Scientist: What surface does this antibody Fv cover on its target, a DUF1858 domain-containing protein from Aerococcaceae?

The target sequence is MNNIIDLDQTVKDICTTYPEVKDILIELGFKPLANPLMFNALAGKTTLRNGARIARIPLQLIIQTLQWNGYEIKGADKND

The starting Fv is VH: QITLKESGPTLVKPTQTLTLTCTFSGFSLSTVGIEVSWIRQPPGKALEWLASIFHNDTKFYNPSLKSRLTVTKDTSKNQVVLTMTNMDPVDTATYYCARIDGPIFDYWGQGTLVTVSS VL: DIQMTQSPSSLSTSVGDRVTITCRASQDIGDGLAWYQQKPGKAPKLLIYDATSLQSGVASRFSGSGSGTDFTFTISSLQPEDVATYFCQQSDHFPRTFGQGTKLEIK

Colleague: It covers a patch of helix and loop where hydrophobic Leu28, Pro58 and Leu61 lie alongside Glu27, Gln60, Gln64 and the positively charged Arg53 and Arg56. All structures and binding outcomes here are computed, not measured. Antibody residues carry H: or L: for the heavy or light chain, numbered sequentially along each, and target residues have no prefix. Each mutant is compared with the parent, the best design so far.

Scientist: Would H:F60Q be worth keeping?

Colleague: No, predicted binding declines. In CDR-H2, H:Phe60 rests against Gln60, Leu61 and Gln64. The mutant has no reliable pose, but a polar amide probably covers Leu61 less well than a phenyl ring.

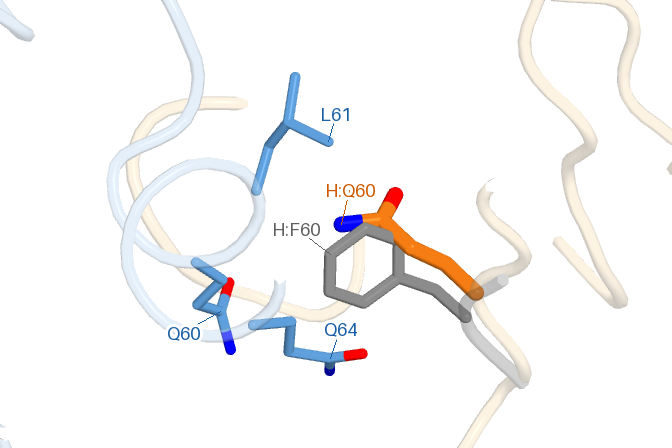
H:F60Q laid onto the parent's pose, with the old side chain gray, the new one orange, and target Gln60, Leu61 and Gln64 blue. Dashes in these pictures mark polar contacts in a single prediction; some don't hold up in repeat predictions, and the text doesn't count them.

Scientist: Does the mutant with L:D50E and L:F94Y hold on more tightly?

Colleague: Seemingly not; its modelled grip loosens. L:Asp50 in CDR-L2 forms a salt bridge with Arg56. L:Phe94 in CDR-L3 lies against Pro58 and Gln60, with a backbone hydrogen bond to the latter. The new geometry is uncertain, and the longer acid, the added hydroxyl or both could be responsible.

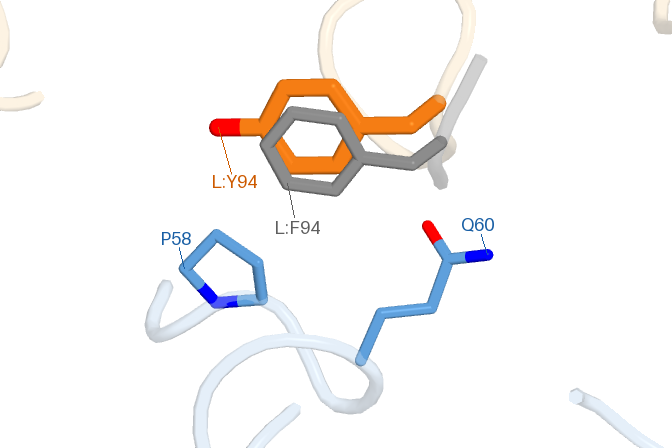
L:F94Y beside target Pro58 and Gln60.

Scientist: Is H:H55W harmful or helpful?

Colleague: Neither, the prediction suggests, so the parent stays. H:His55 in CDR-H2 hydrogen-bonds to the Glu27 backbone and touches Leu28. Tryptophan gives up that bond and covers both Leu28 and Leu61, while H:Val32 loses touch with Leu28. The gains and losses may cancel.

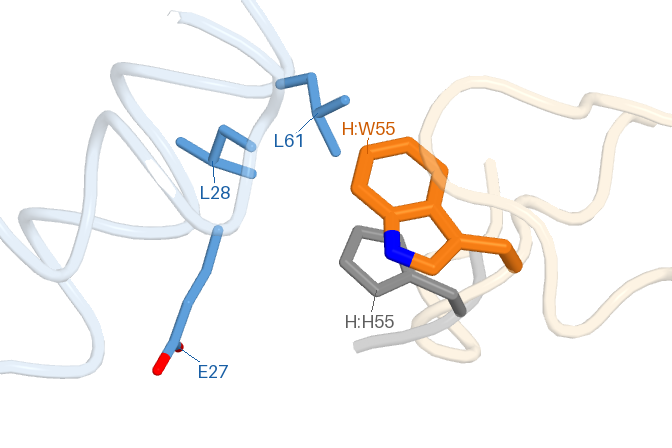
H:H55W beside target Glu27, Leu28 and Leu61.

Scientist: How would L:Q55E with L:H93K change the interaction?

Colleague: It is expected to change little, so neither swap is kept. Position L:55 in CDR-L2 has no lasting target contact either way. L:His93 in CDR-L3 only grazes Gln60, while lysine reaches Asp80 and hydrogen-bonds to its backbone, with no evident net benefit.

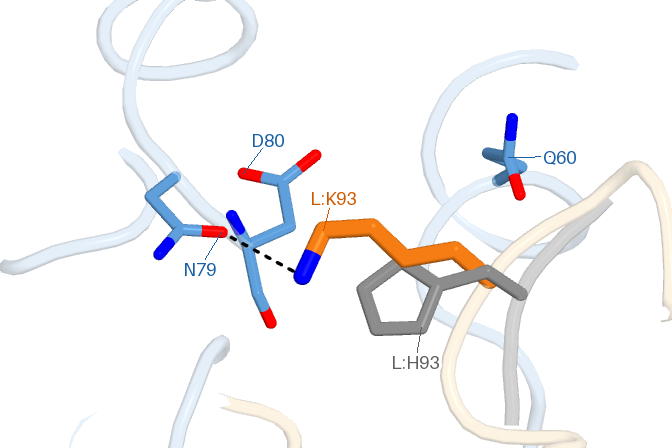
L:H93K beside target Gln60, Asn79 and Asp80.

Scientist: If H:P103E and L:F94Q were the only differences from the parent, would binding remain the same?

Colleague: No, it is predicted to decrease. H:Pro103 in CDR-H3 sits against Arg56, and L:Phe94 against Pro58 and Gln60. An acid near arginine looks attractive, but no dependable pose supports a salt bridge, and this pair doesn't separate the two effects.

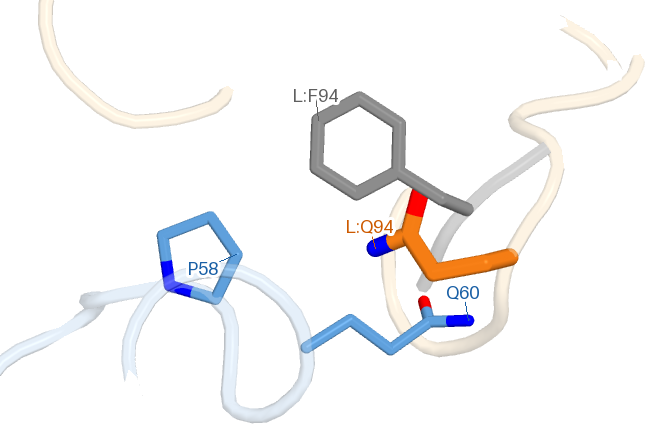
L:F94Q laid onto the parent's pose, beside target Pro58 and Gln60.

Scientist: Would L:F94Q alone bind less well than the parent?

Colleague: Yes, less well by prediction, so this swap could account for the previous decline. Aromatic rings stack well on proline, and glutamine probably gives up that fit with Pro58, though its placement is unresolved.

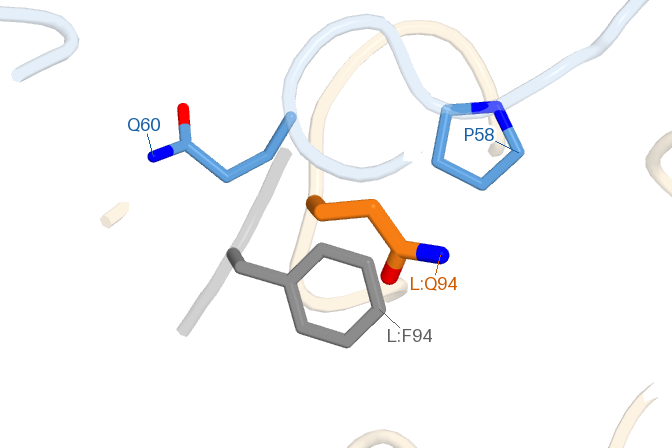
L:F94Q beside target Pro58 and Gln60.

Scientist: Would H:H55I be worth adopting?

Colleague: No, computed binding declines, and the pose is uncertain. Isoleucine's side chain cannot make histidine's hydrogen bond to Glu27 and, unlike tryptophan, may be too short to compensate by reaching Leu61.

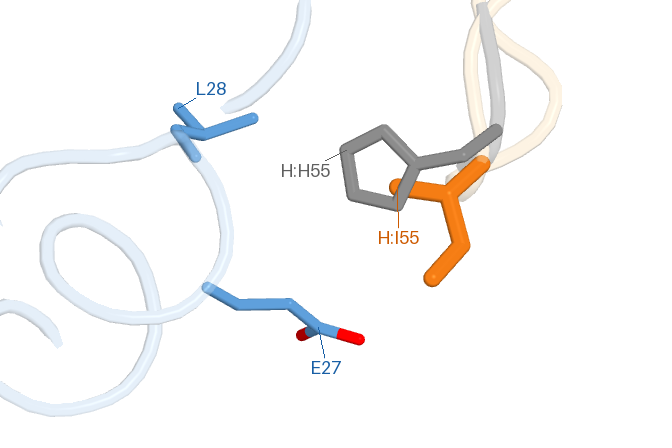
H:H55I beside target Glu27 and Leu28.

Scientist: Does H:F60S grip the target more tightly?

Colleague: Seemingly not; its predicted hold weakens. No clear pose emerges, but small, polar serine would presumably leave bare much of what the ring covers on Gln60, Leu61 and Gln64.

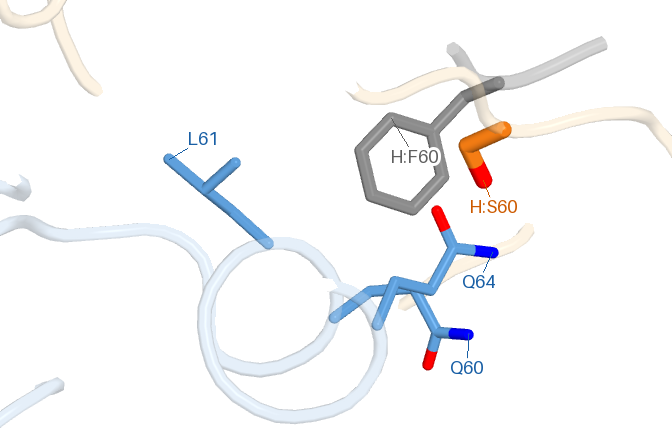
H:F60S beside target Gln60, Leu61 and Gln64.

Scientist: Does H:V32L help or harm?

Colleague: It harms predicted binding. H:Val32 in CDR-H1 nestles against Glu27 and Leu28. Leucine is also hydrophobic but branches differently, so shape may matter; without a trustworthy pose, that is a guess.

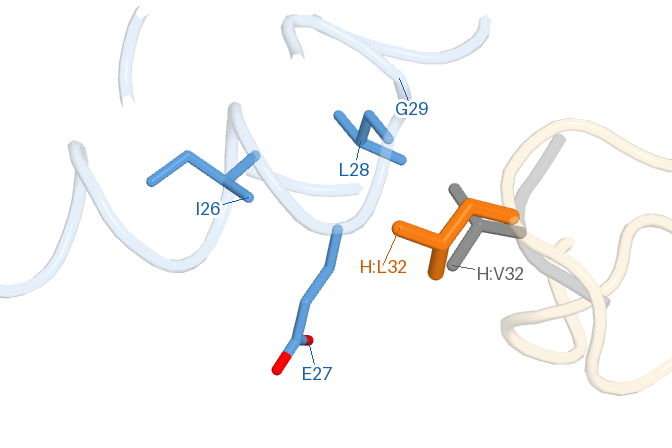
H:V32L beside target Ile26, Glu27, Leu28 and Gly29.

Scientist: What would L:F94H do to the interaction?

Colleague: It would weaken it, as modelled. Histidine keeps a ring, but a smaller, more polar one that probably suits Pro58 and Gln60 less well. Its own contacts are uncertain.

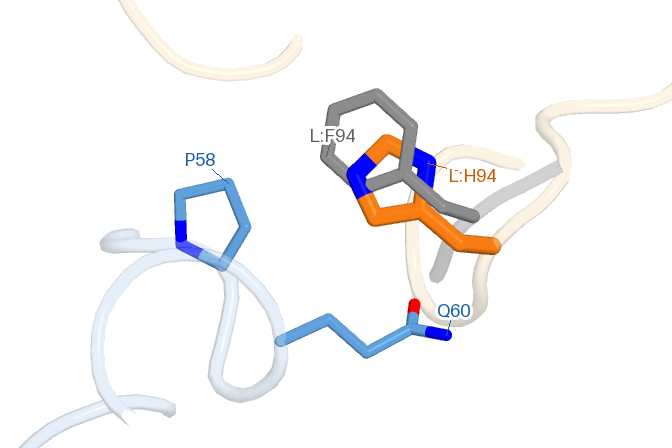
L:F94H laid onto the parent's pose, beside target Pro58 and Gln60.

Scientist: With L:H93E as the only difference, would binding stay the same?

Colleague: No, predicted binding increases, and this mutant becomes the parent. Glutamate merely brushes Gln60, as histidine does, so the contacts don't explain the gain.

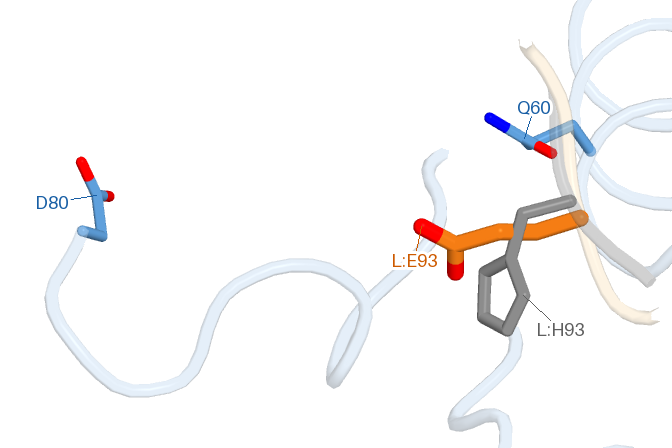
L:H93E beside target Gln60 and Asp80.

Scientist: Would H:F54Y with L:F94H bind less well than this parent?

Colleague: Yes, far less well in the prediction, with no settled pose. H:Phe54 in CDR-H2 covers Pro58 and Leu61, so both rings touching Pro58 change at once. L:F94H is already unfavorable alone; a hydroxyl near this hydrophobic spot may add a penalty, but its share isn't isolated.

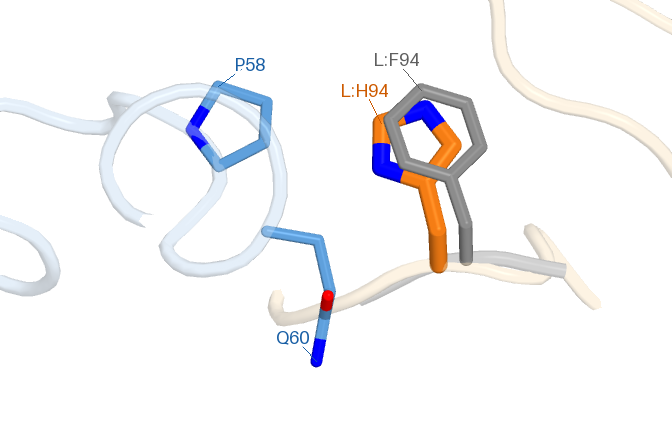
L:F94H beside target Pro58 and Gln60.

Scientist: Is H:F60Y a swap worth keeping?

Colleague: No, predicted binding falls steeply. Tyrosine adds just a hydroxyl to the ring lying on Gln60, Leu61 and Gln64. That group may be crowded, or buried without a partner, though there is no reliable pose to tell.

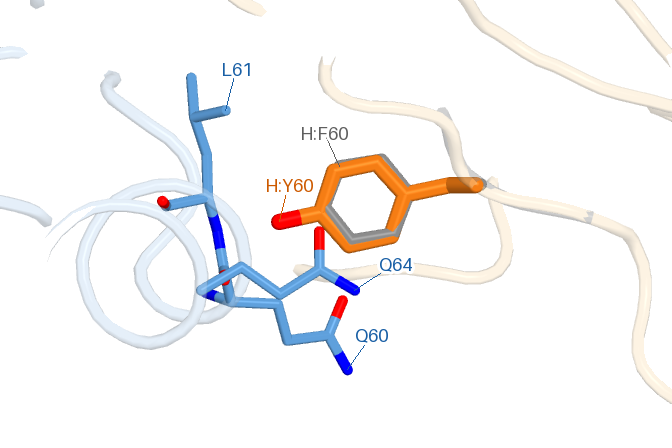
H:F60Y beside target Gln60, Leu61 and Gln64.

Scientist: Does the mutant with H:P103M and L:G32I hold on more tightly?

Colleague: Seemingly yes, far more tightly as modelled, and both swaps carry forward. Where H:Pro103 meets only Arg56, flexible methionine extends across Arg56, Ile57 and Pro58. In CDR-L1, L:Gly32 has no stable contact, whereas isoleucine leans on Arg53. Broader nonpolar contact plausibly explains the gain, but neither swap can take the credit alone.

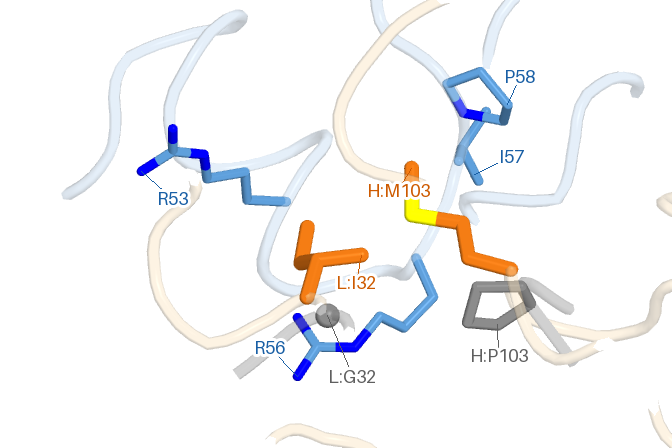
H:P103M and L:G32I beside target Arg53, Arg56, Ile57 and Pro58.

Scientist: Is the reversal L:E93H harmful or helpful?

Colleague: Neither, by prediction, so glutamate stays. Both residues only skim Gln60, although with histidine H:Val32 loses Leu28 and H:Thr58 loses Gln64. Glutamate's earlier advantage seems to depend on the surrounding design.

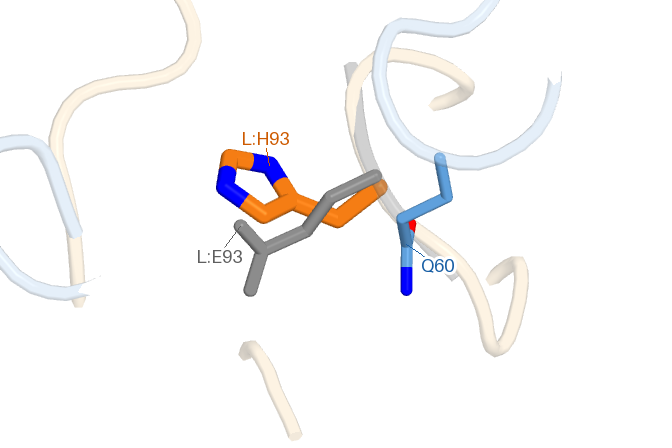
L:E93H beside target Gln60.

Scientist: How would H:V32R change the interaction?

Colleague: Predicted binding hardly moves, and valine stays. Arginine trades valine's contact with Leu28 for contact and a salt bridge with Glu27. The cost of pulling water off those charges may offset their attraction.

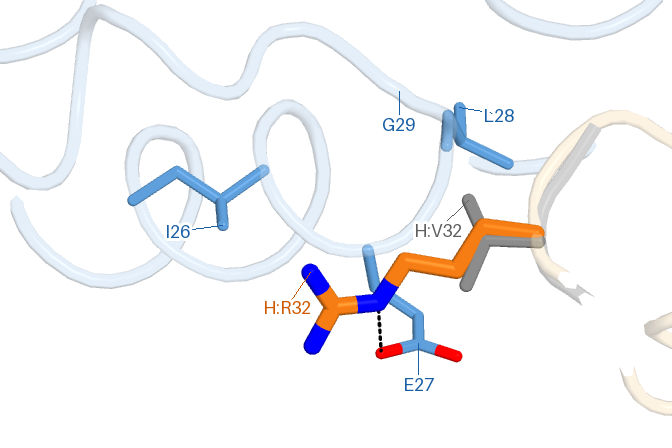
H:V32R beside target Ile26, Glu27, Leu28 and Gly29.

Scientist: If H:H55W were the only difference from the current parent, would binding remain the same?

Colleague: No, computed binding increases, and the swap is kept. Tryptophan again exchanges the Glu27 hydrogen bond for contact with Leu28 and Leu61, while H:Val32 loses Leu28 and H:Thr58 loses Gln64. In this parent, histidine no longer touches Leu28, which may be why a previously even trade now pays.

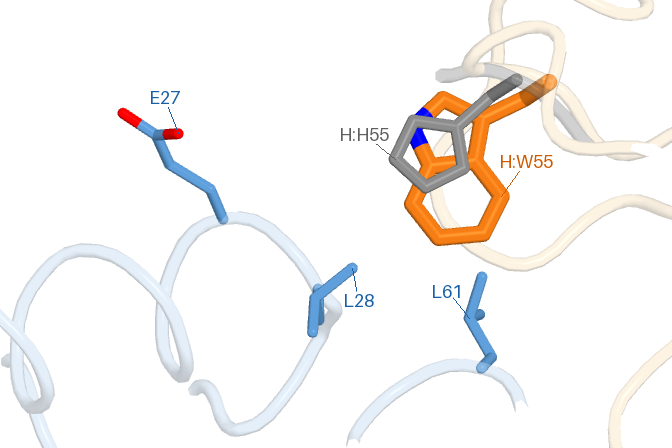
H:H55W beside target Glu27, Leu28 and Leu61.

Scientist: Which design ranks best overall?

Colleague: The one carrying H:H55W, H:P103M, L:G32I and L:H93E. It is predicted to bind far better than the start, with a confidently modelled interface.

Its sequence is VH: QITLKESGPTLVKPTQTLTLTCTFSGFSLSTVGIEVSWIRQPPGKALEWLASIFWNDTKFYNPSLKSRLTVTKDTSKNQVVLTMTNMDPVDTATYYCARIDGMIFDYWGQGTLVTVSS VL: DIQMTQSPSSLSTSVGDRVTITCRASQDIGDILAWYQQKPGKAPKLLIYDATSLQSGVASRFSGSGSGTDFTFTISSLQPEDVATYFCQQSDEFPRTFGQGTKLEIK

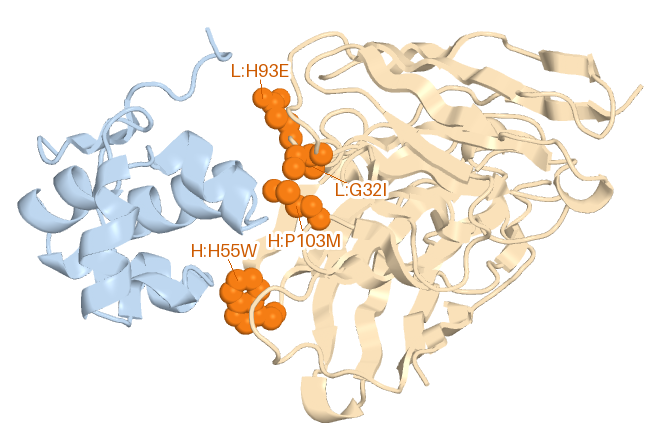
The whole final complex, with the target pale blue, the binder pale orange, and side chains that differ from the start as orange spheres.

Scientist: So what does this target want from a binder?

Colleague: The predictions favor broad hydrophobic cover with acids beside it. H:Phe54, H:Phe60 and L:Phe94 together cover Pro58, Gln60 and Leu61, and H:Trp55 spans Leu28 and Leu61. H:Met103 and L:Ile32, favored as a pair, add nonpolar contact from Arg56 to Pro58, with the isoleucine now against Arg56. For salt bridges, L:Asp28 and L:Asp92 meet Arg53, while L:Asp31 and L:Asp50 meet Arg56.

They disfavor glutamine, serine or even tyrosine at H:60, glutamine or histidine at L:94, isoleucine at H:55 and leucine at H:32. New polar contacts from H:32 or L:93 bring no clear gain. Above all, they favor keeping the plain phenyl rings and extending hydrophobic contact around them.